Q: What is the target, and where is its site?

A: It is an HPt domain-containing protein from Paenibacillus, possibly just one domain of it. The site is a mostly helical surface mixing hydrophobic and polar side chains. The effects described here are judged at the interface of computed structures, and none is measured.

Q: The binder is an antibody Fv, and these are the starting sequences.

Target: MMDAHIPVLDEETISGIRELDGDGESELLRTLLNMFTSDTPLRIEALQKAIDNKDLAESAGVAHSLRSGSLGIGAQVLASVCAGIELHARQDNLAAAAALLPDVSAAYKEACSQLLSLL

Binder: VH: QVQLQESGPGLVKPSETLSLTCTVSGYSISRGFLWGWIRQPPGKGLEWIGSINLLGNTNYNPSLKTRVTISVDTSKNQFSLKLSSVTAADTAVYYCAREETERRGGRIYLHDAFGIWGQGTMVTVSS VL: QSALTQPPSASGSPGQSVTISCTGTSSDFGYYNYISWYQQHPGKAPKLMIYEVSKRPSGVPDRFSGSKSGNTASLTVSGLQAEDEADYYCSSSFLFIQWVFGGGTKLTVL

Computed backbone of the complex, before any changes:
Amino acid sequence: MMDAHIPVLDEETISGIRELDGDGESELLRTLLNMFTSDTPLRIEALQKAIDNKDLAESAGVAHSLRSGSLGIGAQVLASVCAGIELHARQDNLAAAAALLPDVSAAYKEACSQLLSLL
Amino acid sequence: QVQLQESGPGLVKPSETLSLTCTVSGYSISRGFLWGWIRQPPGKGLEWIGSINLLGNTNYNPSLKTRVTISVDTSKNQFSLKLSSVTAADTAVYYCAREETERRGGRIYLHDAFGIWGQGTMVTVSS
Amino acid sequence: QSALTQPPSASGSPGQSVTISCTGTSSDFGYYNYISWYQQHPGKAPKLMIYEVSKRPSGVPDRFSGSKSGNTASLTVSGLQAEDEADYYCSSSFLFIQWVFGGGTKLTVL
């Protein structure tokens, strides 16, 4: 179950990125967002395939990778959903993991929307 | 408000490169998330060609990928399509488009669909 | 690659309801694929009518509705009006990086 009270973006992570950016063009944030938008859909596809194939280890591994990438840009709701999927896969409960897949898409789109607004 | 307008030559010779530009007005292209090109051969259906995001990341229809280049020129508020080695099969109306967005509670929400379209431009590939 | 399958035509009388189907593969209809519907009058650009299976953009009347079951999406147009006569295209998209369209359905209002 997703934590309904956490903000979409982790403010400390965003503040750290902005500090490294300094004034002006948001170059680091733009670079991280570019990486996030190019990599995340492919990893989400891999996660769906791993769950569909009932591959517990692959499901947990891809979910872990998605969580790590999400934390790196401050997408903490998406990271939380991926952590839930990882936990369920490690507990041999792919049905519960699959039930969270729609939340991955929603959290990804929300993160993209809010990150875009910062530019 | 936001308007998209395609421009470019209406006639292109076989084996040459089709080159089109989409001019965006009423909106900064650098504030949009996703810009796409879609085509429609006469009397036929829609075909997605490709898209470019605000940071220059491109995705192309696998059937066209080897011949397509999409690029952005933020200084001109434009994005462009180049399709190489054209044949008669590339004759179509070409549309540019932007993703659908929704404003809610002071925030912008992206939707995975094309919500704003240009009027389209006909390109004929003929000798 | 392969287009989504739509019937080539559909028809109904004014005031009636018509449903247009859109069928694809399991990969076209996965958890992360969003179905959208576009209306196109002759000589005009497509107009987005439905996004995310069942949601309407601002300005689209609620007599246009969308649904999905299995690998089939449906657009229902209720209370048919003469202006609804147009071509309709479904599309499946994957997280802003891939789109596929259906072959289109010509809706005639009798």
């Amino acid at each position: 179950m997703m934590d309904a009270h956490i903000p979409v973006l982790d403010e400390e992570t965003i503040s750290g990125i902005r500090e490294l950016d300094g004034d002006g063009e948001s170059e680091l944030l733009r670079t991280l967002l570019n990486m996030f938008t190019s990599d995340t859909p492919l990893r989400i596809e891999a996660l769906q395939k791993a769950i569909d194939n009932k591959d517990l280890a692959e499901s947990a591994g891809v979910a872990h990778s998605l969580r790590s990438g999400s934390l790196g840009i401050g997408a903490q709701v998406l990271a939380s959903v991926c952590a839930g999927i990882e936990l369920h896969a490690r507990q041999d409960n792919l049905a519960a993991a699959a039930a969270l897949l729609p939340d991955v898409s929603a959290a990804y789109k929300e993160a993209c929307s809010q990150l875009l607004s910062l530019l | 408000q936001v308007q998209l307008q395609e421009s470019g030559p209406g006639l292109v010779k076989p084996s040459e490169t089709l080159s089109l530009t989409c001019t965006v007005s009423g909106y900064s292209i650098s504030r949009g998330f996703l810009w796409g090109w879609i085509r429609q051969p006469p009397g036929k259906g829609l075909e997605w060609i490709g898209s470019i995001n605000l940071l220059g990341n491109t995705n192309y229809n696998p059937s066209l990928k080897t011949r397509v280049t999409i690029s952005v020129d933020t200084s001109k508020n434009q994005f462009s399509l180049k399709l190489s080695s054209v044949t008669a099969a590339d004759t179509a109306v070409y549309y540019c488009a932007r993703e659908e967005t929704e404003r809610r509670g002071g925030r912008i929400y992206l939707h995975d669909a094309f919500g704003i379209w240009g009027q389209g431009t006909m390109v004929t590939v003929s000798s | 690659q392969s287009a989504l399958t739509q019937p080539p035509s559909a028809s109904g009388s004014p005031g009636q309801s018509v449903t247009i189907s859109c069928t694809g593969t399991s990969s076209d209809f996965g958890y992360y694929n969003y179905i959208s519907w576009y209306q196109q009058h002759p000589g005009k650009a497509p107009k987005l009518m439905i996004y995310e299976v069942s949601k309407r953009p601002s300005g689209v009347p609620d007599r246009f509705s969308g649904s999905k079951s299995g690998n089939t999406a449906s657009l229902t147009v209720s209370g048919l009006q003469a202006e609804d006569e147009a071509d309709y295209y479904c599309s499946s998209s994957f997280l802003f990086i891939q789109w596929v369209f259906g072959g289109g359905t010509k809706l005639t209002v009798l």

How are residues named?

A: H: and L: mark the binder's heavy and light chains, each numbered sequentially. Unprefixed residues are the target's.

Q: What does H:G56E do?

A: H:Gly56, in CDR-H2, has no steady target contact. Predicted binding is unchanged, so the starting design remains the current lead. The glutamate also finds no partner.

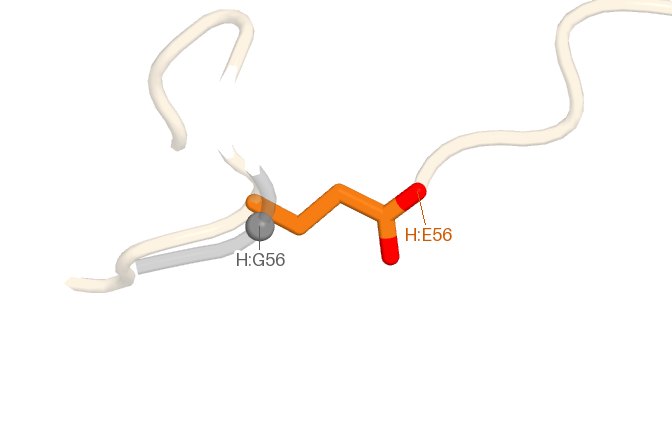
H:G56E, with no target residue near enough to draw; close-ups show old side chains in gray, new ones in orange and target residues in blue. These views use one predicted model apiece and draw its polar contacts as dashes; the text counts only contacts that most of the models share.

Q: And H:H111D?

A: H:His111, in CDR-H3, grazes Lys109. The variant ranks about the same and is not kept. An aspartate might pair with lysine, but this one makes no steady contact.

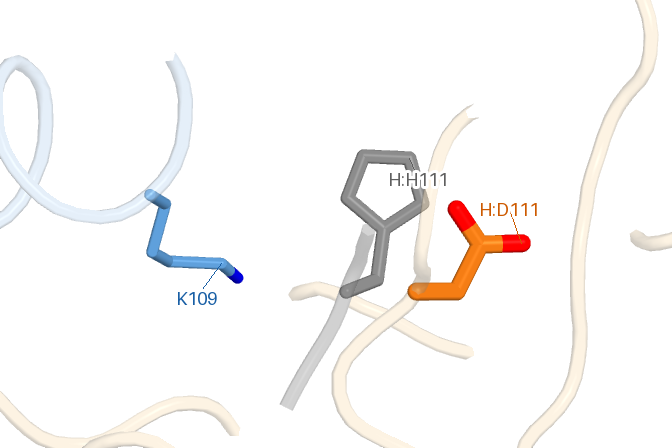
H:H111D beside Lys109.

Q: What about L:Y31F+L:L95G?

A: L:Tyr31 in CDR-L1 rests on Leu101 and Pro102, and L:Leu95 in CDR-L3 on Pro41, Ile44 and Tyr108. The pair ranks far worse. No reliable complex emerges. Stripping leucine from a hydrophobic patch is a plausible cause, though the lost hydroxyl may also matter.

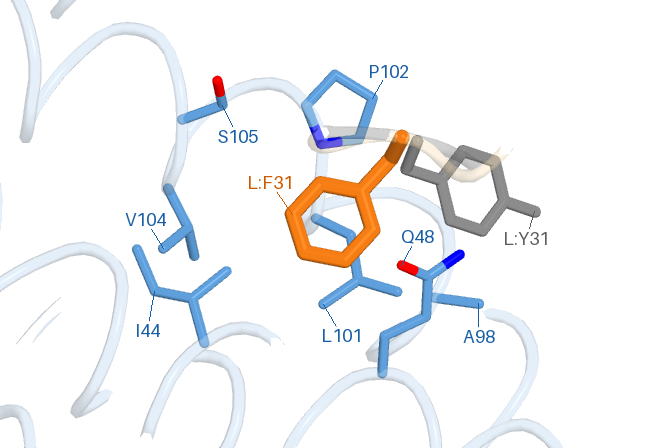
L:Y31F near Leu101 and Pro102.

Q: How does H:N53D+H:L54D fare?

A: In CDR-H2, H:Asn53 brushes Asn34 and Thr37, while H:Leu54 lies against Leu116 and Leu119. Predicted binding is greatly reduced. The binder's placement becomes uncertain, perhaps because carboxylates are costly to bury beside leucines.

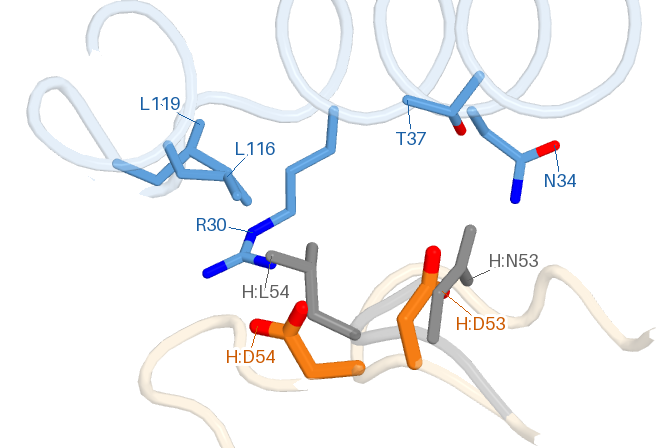
H:N53D+H:L54D near Asn34, Thr37, Leu116 and Leu119.

Q: What follows from H:N53I+H:R107L+H:Y109H?

A: H:Asn53 only skims Asn34 and Thr37. In CDR-H3, H:Arg107 grazes Glu110 and Gln114, and H:Tyr109 leans on Glu110. This ranks far better and becomes the current lead. H:Ile53 packs against Thr37, H:His109 hydrogen-bonds to Glu110, and H:Leu107 hardly touches Gln114. Closer packing and the new bond may both help, but no mutation can be credited alone.

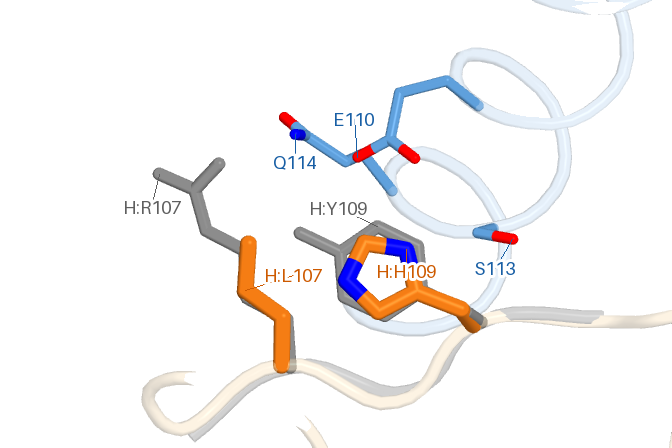
H:Y109H+H:R107L near Glu110, Ser113 and Gln114.

Q: And H:I53E+L:P57L+L:F94S?

A: H:Ile53 sits on Thr37, L:Pro57 in CDR-L2 has no steady contact, and L:Phe94 in CDR-L3 covers Pro41 and Glu45. Together they are predicted to weaken binding greatly. The glutamate scarcely reaches Thr37, and neither L:Leu57 nor L:Ser94 engages the target. Lost packing on both chains is the likely cost.

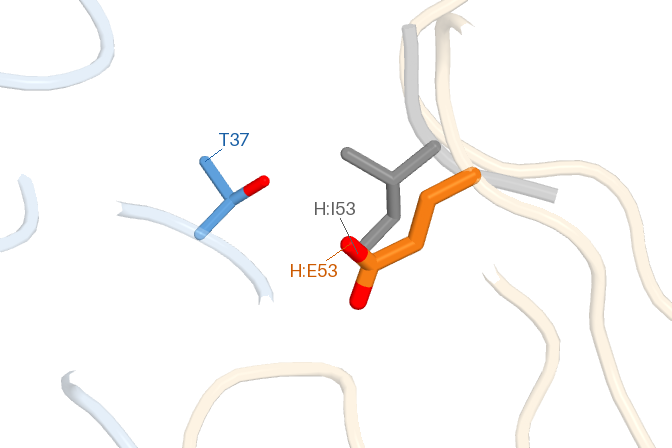
H:I53E beside Thr37.

Q: What does H:I53N+L:I97Y do?

A: The heavy-chain isoleucine meets Thr37, and L:Ile97 in CDR-L3 meets Pro41. The variant ranks far worse. It has no dependable pose. Asparagine was compatible with a pose in the starting design, so crowding by tyrosine is a suspect, although undoing H:Ile53 may contribute.

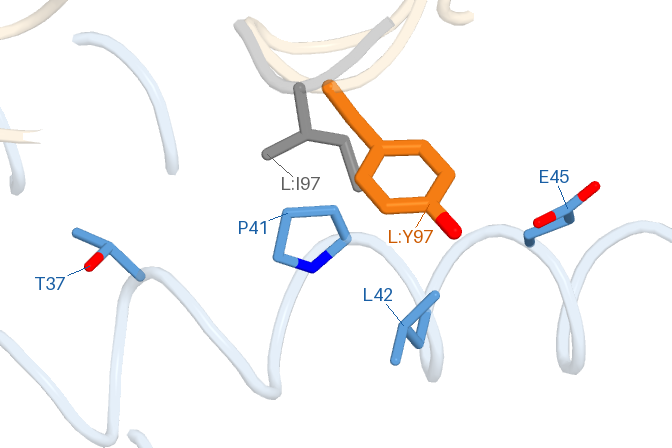
L:I97Y near Pro41, Leu42 and Glu45.

Q: What about H:G56E on the current lead?

A: H:Gly56 now lightly touches Asn34. Predicted binding is improved, and the mutation is carried forward. H:Glu56 packs against Asn34. The same mutation was neutral earlier, so the intervening changes may have brought this loop within reach.

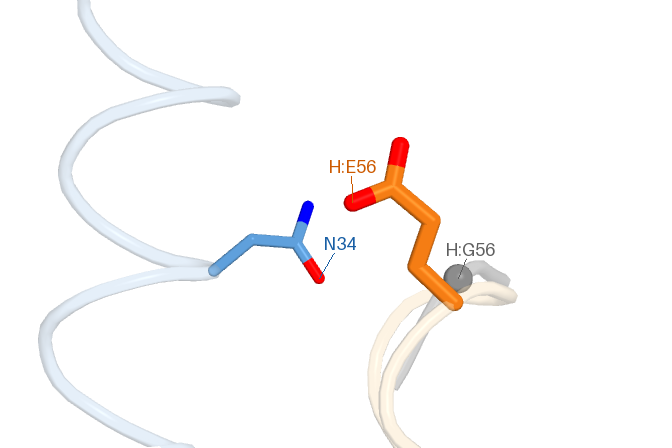
H:G56E beside Asn34.

Q: How does H:L110R+L:F96H fare?

A: H:Leu110 in CDR-H3 contacts Cys112, Ser113 and Leu116, with a backbone hydrogen bond to Ser113. L:Phe96 in CDR-L3 lies on Lys109. Predicted binding drops sharply. The arginine keeps Leu116 and makes a backbone bond to Lys109, but loses Cys112 and Ser113. The histidine contacts Thr37 and hydrogen-bonds to Tyr108. New polar bonds apparently cannot replace the hydrophobic fit.

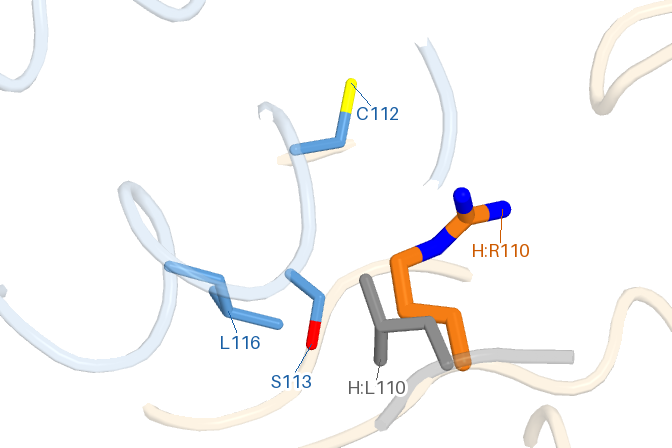
H:L110R near Cys112, Ser113 and Leu116.

Q: And H:E56P+L:Y32F?

A: H:Glu56 rests on Asn34, and L:Tyr32 in CDR-L1 touches Ile44, Gln48, Leu101, Val104 and Ser105. The pair ranks worse. Phenylalanine keeps those contacts, while proline barely reaches Asn34. That suggests position 56 bears the cost, though the mutations are not separated.

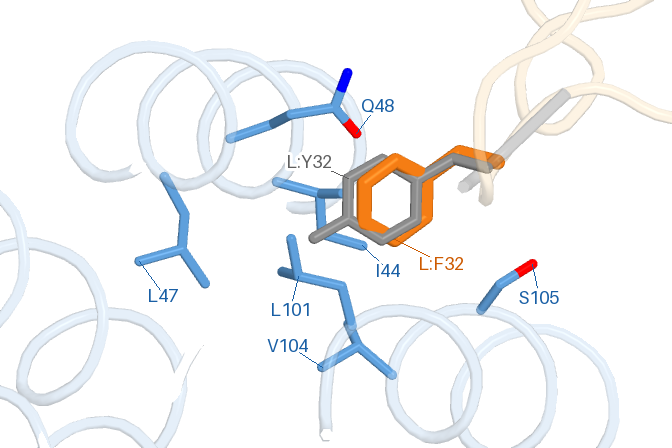
L:Y32F near Ile44, Gln48, Leu101, Val104 and Ser105.

Q: What follows from L:Y31W+L:F96W?

A: L:Tyr31 lies on Leu101 and Pro102, and L:Phe96 on Lys109. The pair is predicted to strengthen binding and becomes the current lead. L:Trp31 adds Ile44, Val104, Ser105 and Gln48, hydrogen-bonding to the last, while L:Tyr32 cedes Leu101 and Val104. L:Trp96 spans Tyr108, Lys109 and Cys112. The larger rings probably cover the surface more fully, even though H:His109 loses its bond to Glu110.

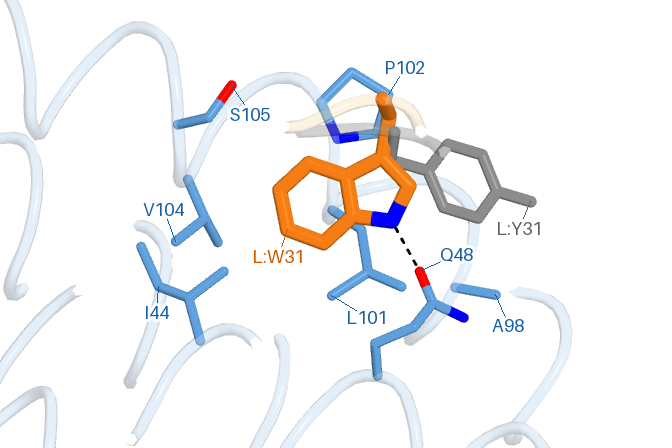
L:Y31W near Ile44, Gln48, Leu101, Pro102, Val104 and Ser105.

Q: What does H:E56G+H:L107E+L:W31Y do?

A: H:Glu56 contacts Asn34, H:Leu107 grazes Ser117, and L:Trp31 reaches from Ile44 and Gln48 across to Leu101 and its neighbours. Predicted binding is reduced. Glycine only brushes Asn34, tyrosine retreats to Leu101 and Pro102, and H:Glu107 sits near the like-charged Glu110. Lost packing and repulsion could each contribute.

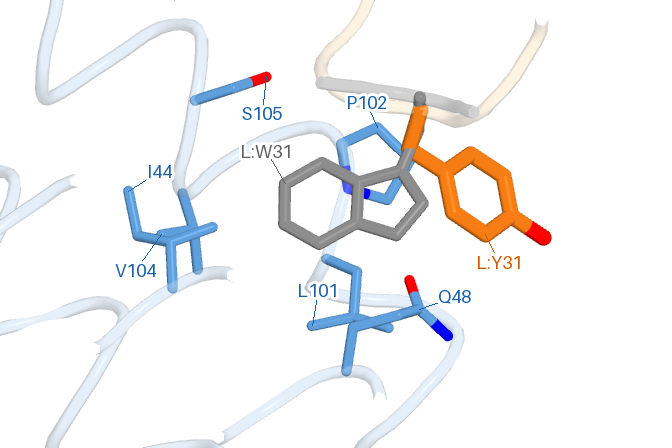
L:W31Y near Ile44, Gln48, Leu101 and Pro102.

Q: What about H:L110H+L:W96I?

A: H:Leu110 fits against Cys112, Ser113 and Leu116, and L:Trp96 against Tyr108, Lys109 and Cys112. This ranks far worse. Histidine retains Leu116 and the backbone bond to Ser113, but isoleucine has no steady contact. Both positions let go of Cys112, which suggests that shape matters as well as hydrophobicity.

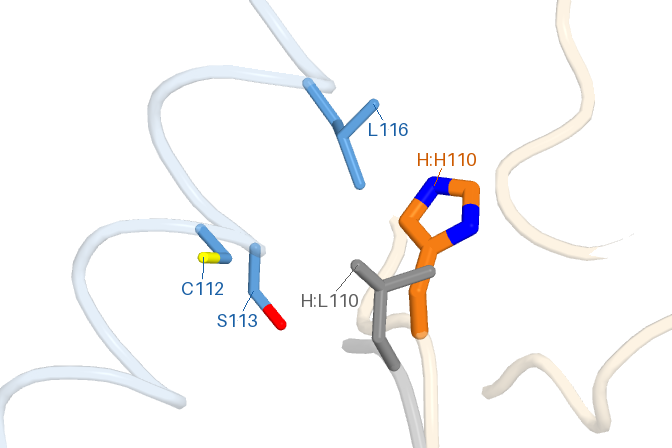
H:L110H near Cys112, Ser113 and Leu116.

Q: And L:Y34Q?

A: L:Tyr34 in CDR-L1 hydrogen-bonds to Ser105 and leans on Lys109. Predicted binding is essentially unchanged, so the current lead stays. Glutamine only grazes Lys109, and L:Trp31 loses Ile44 and Gln48, but a new salt bridge from H:Asp112 to Lys109 may compensate.

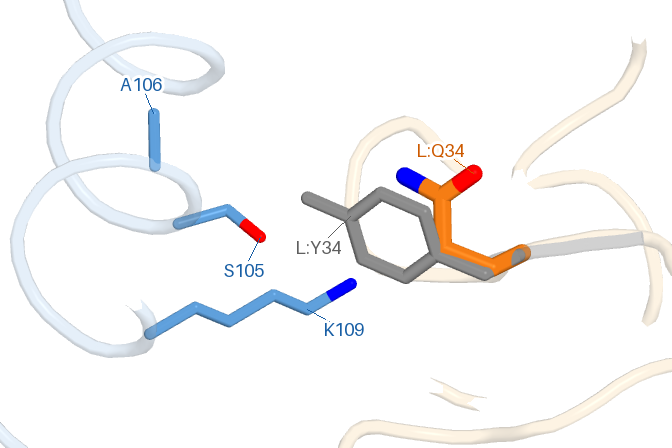
L:Y34Q near Ser105, Ala106 and Lys109.

Q: Which design is best overall?

A: The one carrying H:N53I+H:G56E+H:R107L+H:Y109H+L:Y31W+L:F96W. It ranks far better than the start, with a confidently predicted interface.

Its sequence is: VH: QVQLQESGPGLVKPSETLSLTCTVSGYSISRGFLWGWIRQPPGKGLEWIGSIILLENTNYNPSLKTRVTISVDTSKNQFSLKLSSVTAADTAVYYCAREETERRGGLIHLHDAFGIWGQGTMVTVSS VL: QSALTQPPSASGSPGQSVTISCTGTSSDFGWYNYISWYQQHPGKAPKLMIYEVSKRPSGVPDRFSGSKSGNTASLTVSGLQAEDEADYYCSSSFLWIQWVFGGGTKLTVL

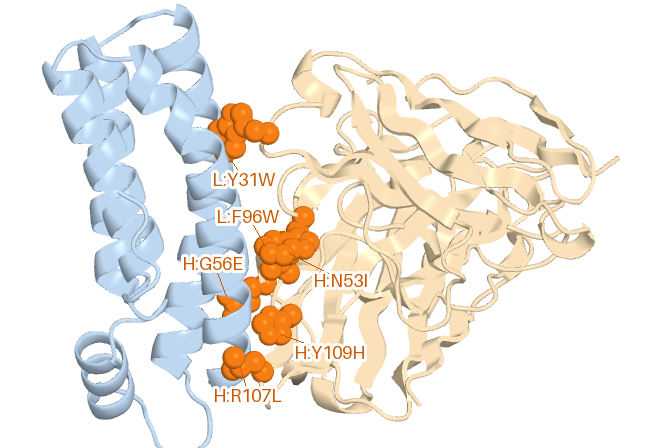
The whole final complex, with the target pale blue, the binder pale orange and side chains that differ from the start as orange spheres.

Q: What does this target want from a binder?

A: The predictions favor broad hydrophobic coverage. On the light chain, that means tryptophans at L:31, over Ile44 and Leu101, and L:96, over Tyr108 to Cys112, with L:Phe94, L:Leu95 and L:Ile97 around Pro41. On the heavy chain, they favor aliphatic side chains: H:Leu110 against Cys112 and Leu116, H:Ile53 on Thr37, and H:Leu54 by Leu33. H:Glu56 helps once it can reach Asn34. L:Glu52 forms a salt bridge with Lys109, while nearby L:34 tolerates glutamine.

They disfavor charged or polar replacements at H:53, H:54 and H:110, smaller side chains at L:94 to L:96, and possibly tyrosine at L:97 or an acid near Glu110. Most of this evidence comes from combined mutations, so the pattern is firmer than any single assignment.